Designing a nanobody against a DsrE family protein

The target is a DsrE family protein from Desulfovibrio: MQPDTERQPEKLCIIWSSRDPEVARNLVFMYGGNALPKGWWKEVTLVVWGPSQQMLAFDAATRKELSLLQERGVHIIACRACAERYNLTAVLEEMGLEVDYVGAFFTSVLKSPEWSSVTF

The starting binder is a nanobody of 118 residues: QVQLQESGGGLVQAGGSLRLSCAASGYTFIIYEMGWYRQAPGKEREFVAAILRLGSAKYADSVKGRFTISRDNAKNTVYLQMNSLKPEDTAVYYCAARVQFRPRELYWGQGTQVTVSS

The site on the target includes a helix bearing L66, S67, Q70 and E71, a strand from H75 to I77, and a largely acidic stretch from E93 to D100, with R80 and F105 nearby. The binder meets it with all three of its variable loops, CDR1, CDR2 and CDR3. Residues are numbered sequentially along each chain, not by an antibody scheme.

Every structure and outcome here is a model's prediction, not an experimental measurement. Each step makes one or more swaps in the reference, the best design so far.

1. The binder's Y32 rests on target E98, L52 on target D100, and P103 on target E94, M95 and G96. Is predicted binding poorer with Y to H at position 32, L to I at position 52 and P to L at position 103? Yes, much poorer. The variant cannot be placed reliably on the target, so no contacts explain the loss and no single swap takes the blame.

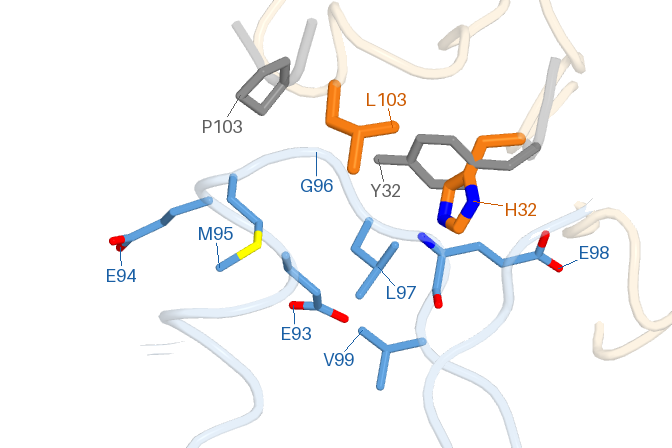
P to L at position 103 and Y to H at position 32 are laid onto the earlier pose near target E93 to V99, with old side chains gray, new ones orange and target residues blue. Here and below, any dashes link polar atoms that lie close in one sampled model; the description keeps to bonds found in a majority of the models.

2. How well does the binder fare with only H in place of L at position 52, the CDR2 residue against target D100? It is predicted to bind far less well, again with no dependable pose. This spot may have trouble accommodating a polar ring.

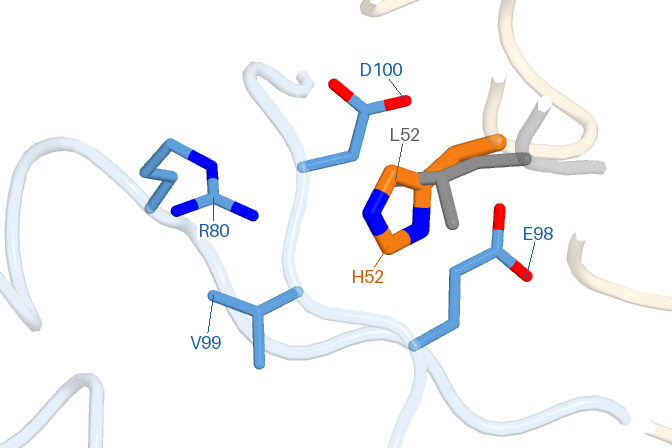
L to H at position 52 is shown with target R80, E98 and D100.

3. In CDR3, F101 lies against target L66, S67, Q70 and L97, and its backbone hydrogen-bonds to that of target G96. Does F to D at position 101 change the hold? Yes, the modelled hold loosens. The aspartate only grazes target E71, probably because a short, charged side chain is a poor partner for the leucines that met the ring.

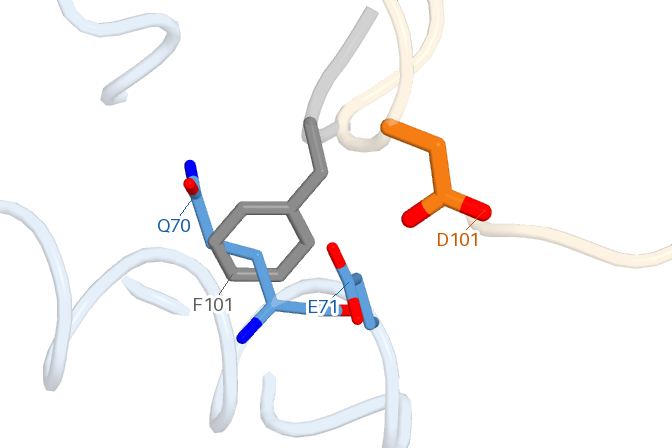
F to D at position 101 appears near target Q70 and E71, with the old binder laid onto the new pose.

4. Between them, binder L52 and F101 reach target D100 and the helix, while R53 hydrogen-bonds to target H75 and I76 and forms a salt bridge with E98. Would L to G at position 52, R to W at position 53 and F to M at position 101 raise or lower binding? Raise it, the prediction says, and this becomes the reference. W53 lies on target H75, I77 and F105, and the backbones of W53 and L54 bond to target E98, which G52 just brushes. M101 keeps the phenylalanine's contacts and adds target M95. Better nonpolar coverage and extra room at the glycine may both help, but their effects cannot be separated.

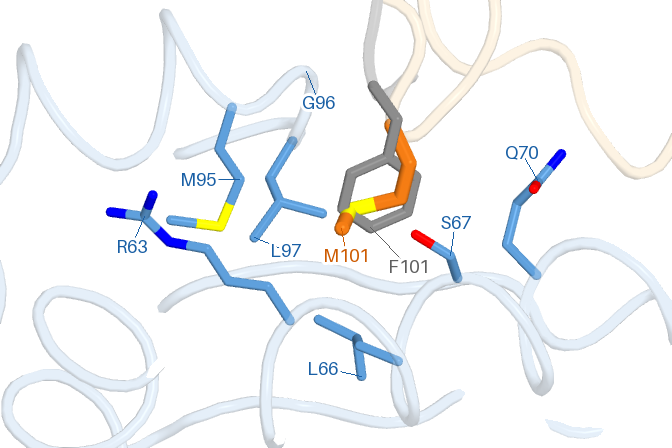
F to M at position 101 is shown among target L66, S67, Q70, M95 and L97.

5. W53 covers target H75, I77 and F105, and the binder's Q100 hydrogen-bonds to the backbone of target V74 and I76. Do W to R at position 53 and Q to N at position 100 weaken or strengthen the grip? They greatly weaken the computed grip. Arginine regains its salt bridge with target E98 but leaves I77 and F105, and asparagine, perhaps too short, loses the bonds to the strand. Either loss could matter.

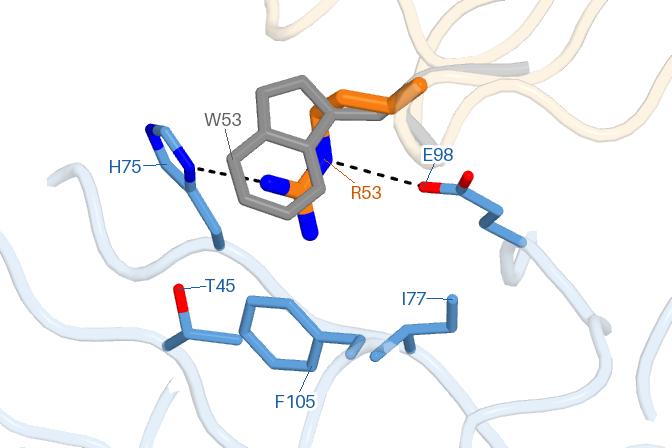
W to R at position 53 is shown with target H75, I77, E98 and F105.

6. Does Y in place of W at position 53, the ring on target H75, I77 and F105, make a poorer binder? No, predicted binding is comparable, and the reference keeps W53. Tyrosine holds on to target H75 and gives up I77 and F105. Its new hydrogen bond to target E43 may compensate, as may added contacts from binder I30.

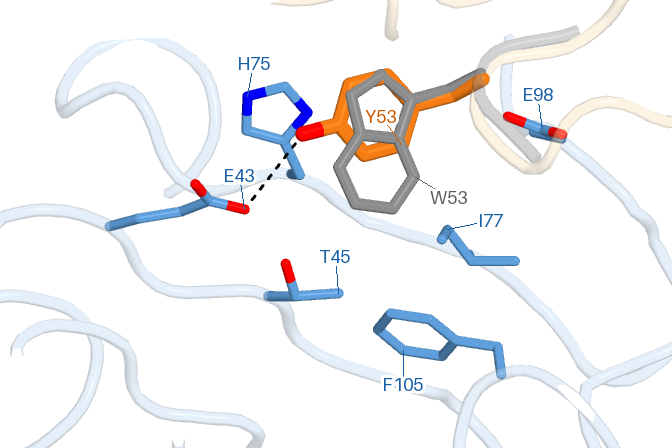
W to Y at position 53 is shown with target E43, H75, I77 and F105.

7. Binder I30 touches target Q70, and S56 hydrogen-bonds to target D100. After I to R at position 30 and S to R at position 56, how well does it bind? Better than before, by prediction, and both swaps carry forward. R30 only skims target Q70, while R56 lies against target D100 and the similarly charged R80. Added positive charge may suit this acidic site overall, though the contacts give no clear explanation.

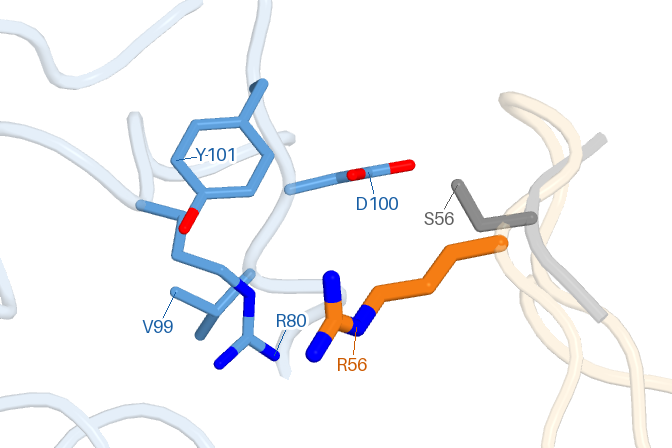
S to R at position 56 is shown beside target R80 and D100.

8. Y32 now rests on target G96, L97 and E98, R56 on target R80 and D100, and R102 pairs with target E71. Do Y to W at position 32, R to K at position 56 and R to Y at position 102 alter the hold? Yes, the predicted hold is far weaker, and no trustworthy pose emerges. Crowding by the tryptophan is one possibility, but any of the swaps could be responsible.

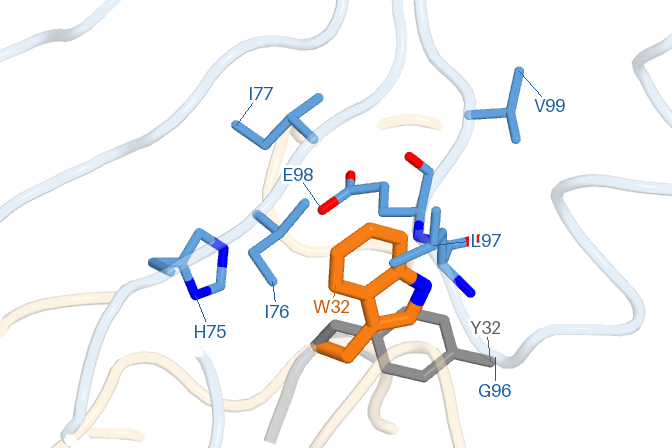
Y to W at position 32 is laid onto the earlier pose near target G96, L97 and E98.

9. F29 touches target G73, M101 sits against the target's helix and L97, and P103 covers target E94 to G96. Would F to T at position 29, M to Y at position 101 and P to H at position 103 raise or lower binding? They are expected to lower it. T29 hardly reaches target G73, while H103 stays in place and bonds to the backbone of target E94. The new tyrosine meets only target E71, so vacating the leucine patch is a plausible cost.

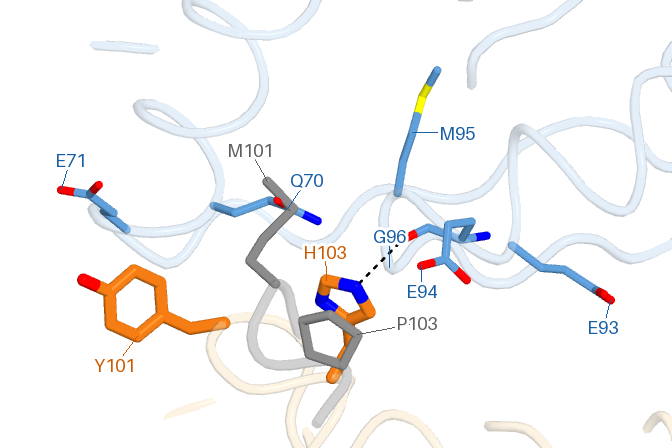
M to Y at position 101 and P to H at position 103 appear near target Q70, E71 and E93 to G96, with the old binder laid onto the new pose.

10. With F29 on target G73 and R56 on target R80 and D100, do F to Y at position 29 and R to S at position 56 weaken or strengthen the grip? Neither, in the model, so the reference stands. Y29 still touches target G73, and serine recovers its bond to target D100. This suggests that arginine is not essential at position 56.

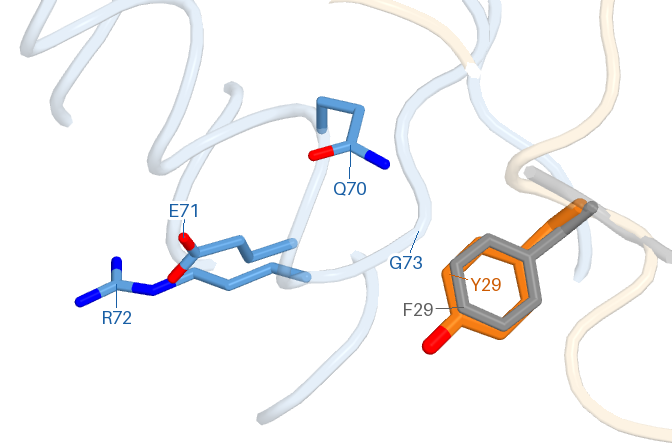
F to Y at position 29 is shown with target Q70 to G73.

11. Binder L54 nestles against target I77, E98, D100 and F105, and R56 also meets target D100. Is binding poorer with L to K at position 54 and R to D at position 56? Yes, it is predicted to be far poorer, with no reliable placement. A charge on the nonpolar patch and an acid beside target D100 could each be costly.

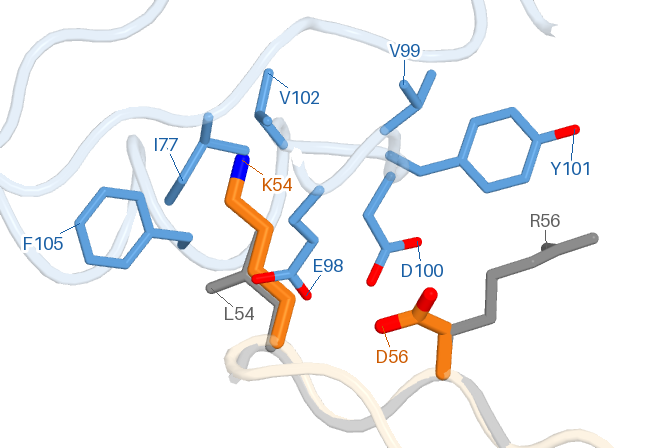
L to K at position 54 and R to D at position 56 are laid onto the earlier pose near target I77, D100 and F105.

12. The binder's R102 forms a salt bridge with target E71. How well does it bind after R to K at position 102? About as well as before, the model suggests, and the swap is not kept. Lysine only brushes target E71 and M95, so the bridge seems to contribute little.

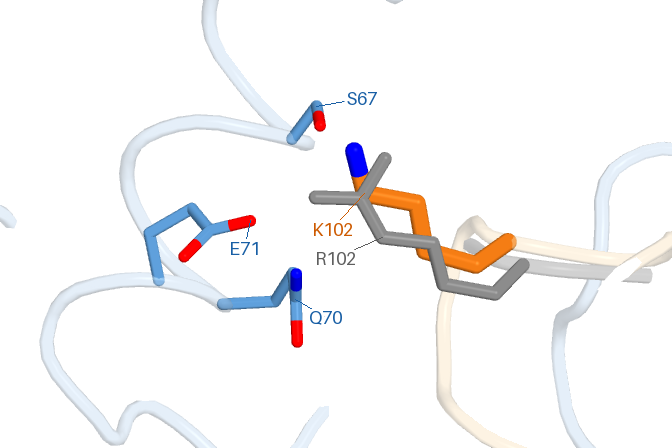
R to K at position 102 is shown with target S67, Q70 and E71.

13. In CDR1, F29 simply leans on target G73. Does F to N at position 29 make any difference to the hold? Yes, the predicted hold improves, giving a new reference. N29 hydrogen-bonds to the backbone of target G73, its own backbone bonds to target H75, and neighbouring R30 now bonds to the backbone of target E71. A small polar residue may let this loop settle more closely.

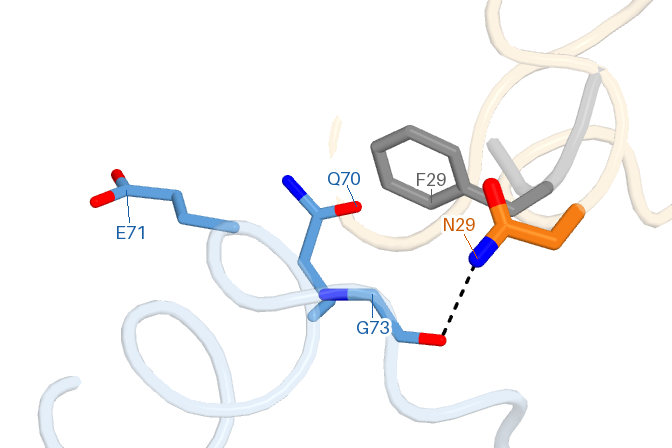
F to N at position 29 is shown with target Q70, E71 and G73.

14. R30 now engages target E71, while L54 covers target I77 and F105 and bonds through its backbone to target E98. Would R to E at position 30 and L to P at position 54 raise or lower binding? Lower it sharply, by prediction. E30 shifts to target Q70, proline loses the bond to target E98, and W53 comes off target I77 and F105. Proline has no backbone NH to donate, which may unsettle CDR2, though the added acid could also hurt.

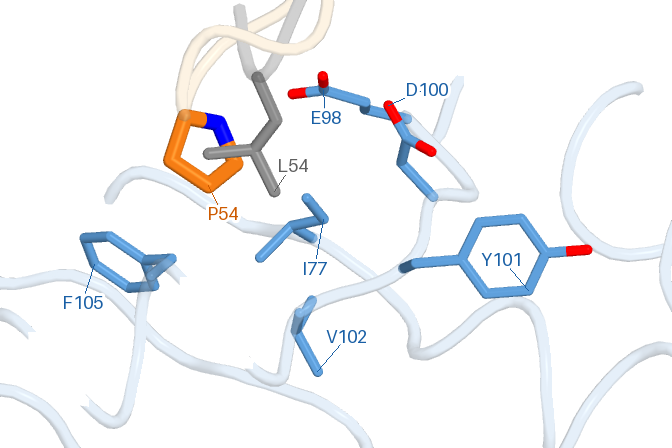
L to P at position 54 is shown with target I77, E98 and F105.

15. R102 now just grazes target Q70 and M95, and P103 lies on target E94 to G96. Do R to N at position 102 and P to K at position 103 weaken or strengthen the grip? The computed grip is much weaker. N102 bonds to target S67, but K103 finds no lasting contact, and CDR1 loses its bonds to target G73 and E71. Proline's rigid ring may help to shape CDR3.

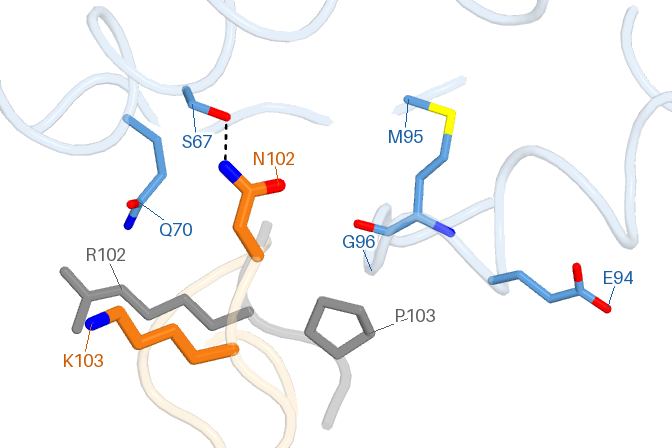
R to N at position 102 and P to K at position 103 are shown with target S67, Q70 and E94 to G96.

16. Is the current reference made poorer by R to K at position 102 alone, where arginine skims target Q70 and M95? No, predicted binding is comparable, and the reference is unchanged. Lysine makes the same faint contacts, as might be expected at the edge of an interface.

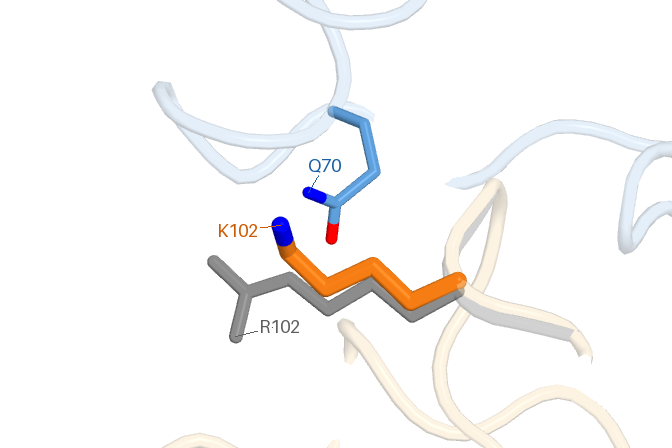
R to K at position 102 is shown beside target Q70.

17. N29 bonds to target G73 and H75, and L54 spans target I77, E98, D100 and F105. How well does the binder do after N to D at position 29 and L to T at position 54? Far less well, according to the prediction. D29 scarcely reaches target H75, T54 keeps only target F105, and W53 loses target I77. Aspartate lacks the amide's hydrogen bond donor and threonine offers less nonpolar surface, so both may contribute.

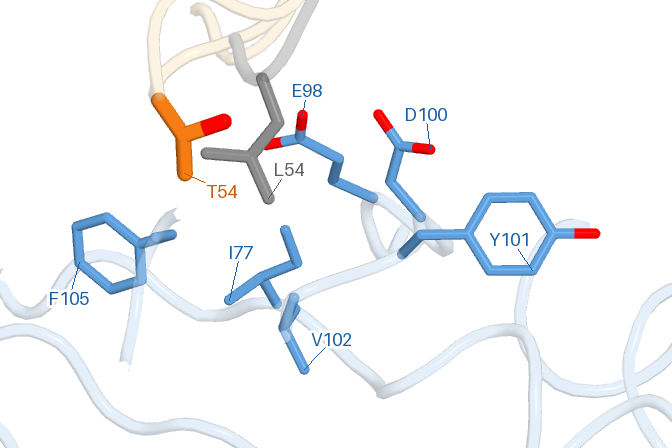
L to T at position 54 is shown with target I77, E98, D100 and F105.

18. R102 lightly touches target Q70 and M95, and binder L106 has no persistent contact with the target. Do R to K at position 102 and L to Y at position 106 change the hold? Yes, the modelled hold is better, and both swaps join the reference. K102 remains peripheral and Y106 finds no stable partner, so the contacts do not explain the gain. Since lysine alone changes little, the tyrosine probably matters, by itself or in combination.

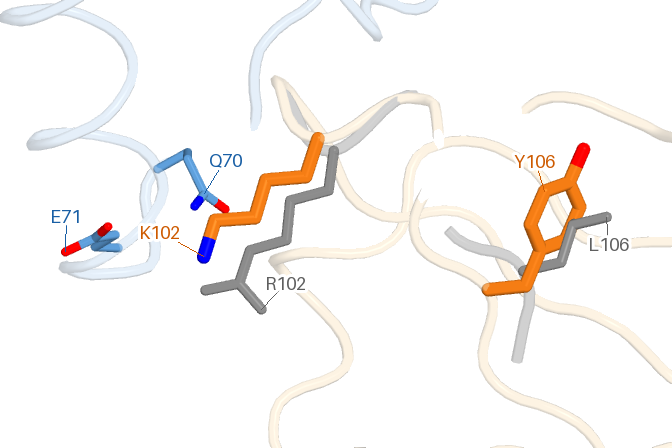
R to K at position 102 and L to Y at position 106 are shown with target Q70 and E71.

19. Binder G52 only brushes target E98. Would G to N at position 52 raise or lower binding? It is expected to lower it, so glycine stays. Asparagine presses on target E98, R56 trades its contact with target R80 for a salt bridge to D100, and M101 loses target R63. The loop may need glycine's small size or flexibility more than it needs added contacts.

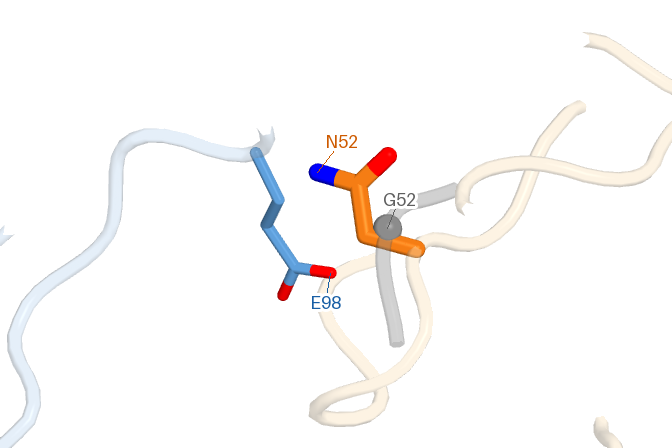
G to N at position 52 is shown beside target E98.

The best design comes from step 18 and is predicted to bind far better than the start: QVQLQESGGGLVQAGGSLRLSCAASGYTNRIYEMGWYRQAPGKEREFVAAIGWLGRAKYADSVKGRFTISRDNAKNTVYLQMNSLKPEDTAVYYCAARVQMKPREYYWGQGTQVTVSS

It carries the new residues N29, R30, G52, W53, R56, M101, K102 and Y106.

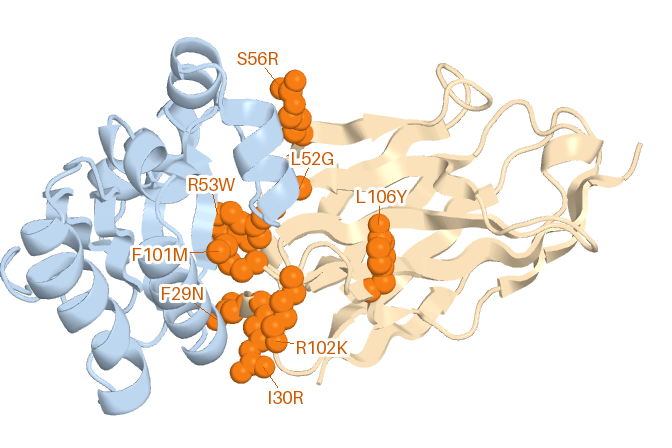
The final complex is shown with the target pale blue, the binder pale orange and the side chains that differ from the start as orange spheres.

Against this target, the predictions favor a binder that covers two nonpolar patches. In CDR2, an aromatic residue at position 53 lies on target H75, with tryptophan and L54 together covering target I77 and F105, and glycine preferred to asparagine at position 52. In CDR3, methionine or phenylalanine at position 101 meets target L66 and L97, while P103 rests on target E94 to G96. Around these, the favored designs keep Y32 on target G96 to E98, Q100 bonded to the target strand's backbone, and a small neutral amide at position 29 beside target G73.

Position 102 accepts arginine or lysine, and position 56 appears to accept arginine or serine. The predictions argue against histidine at position 52 and aspartate at position 101. Replacing L54 or P103, or adding acids at positions 29, 30 or 56, also looks best avoided, although those swaps are only ever tested alongside others.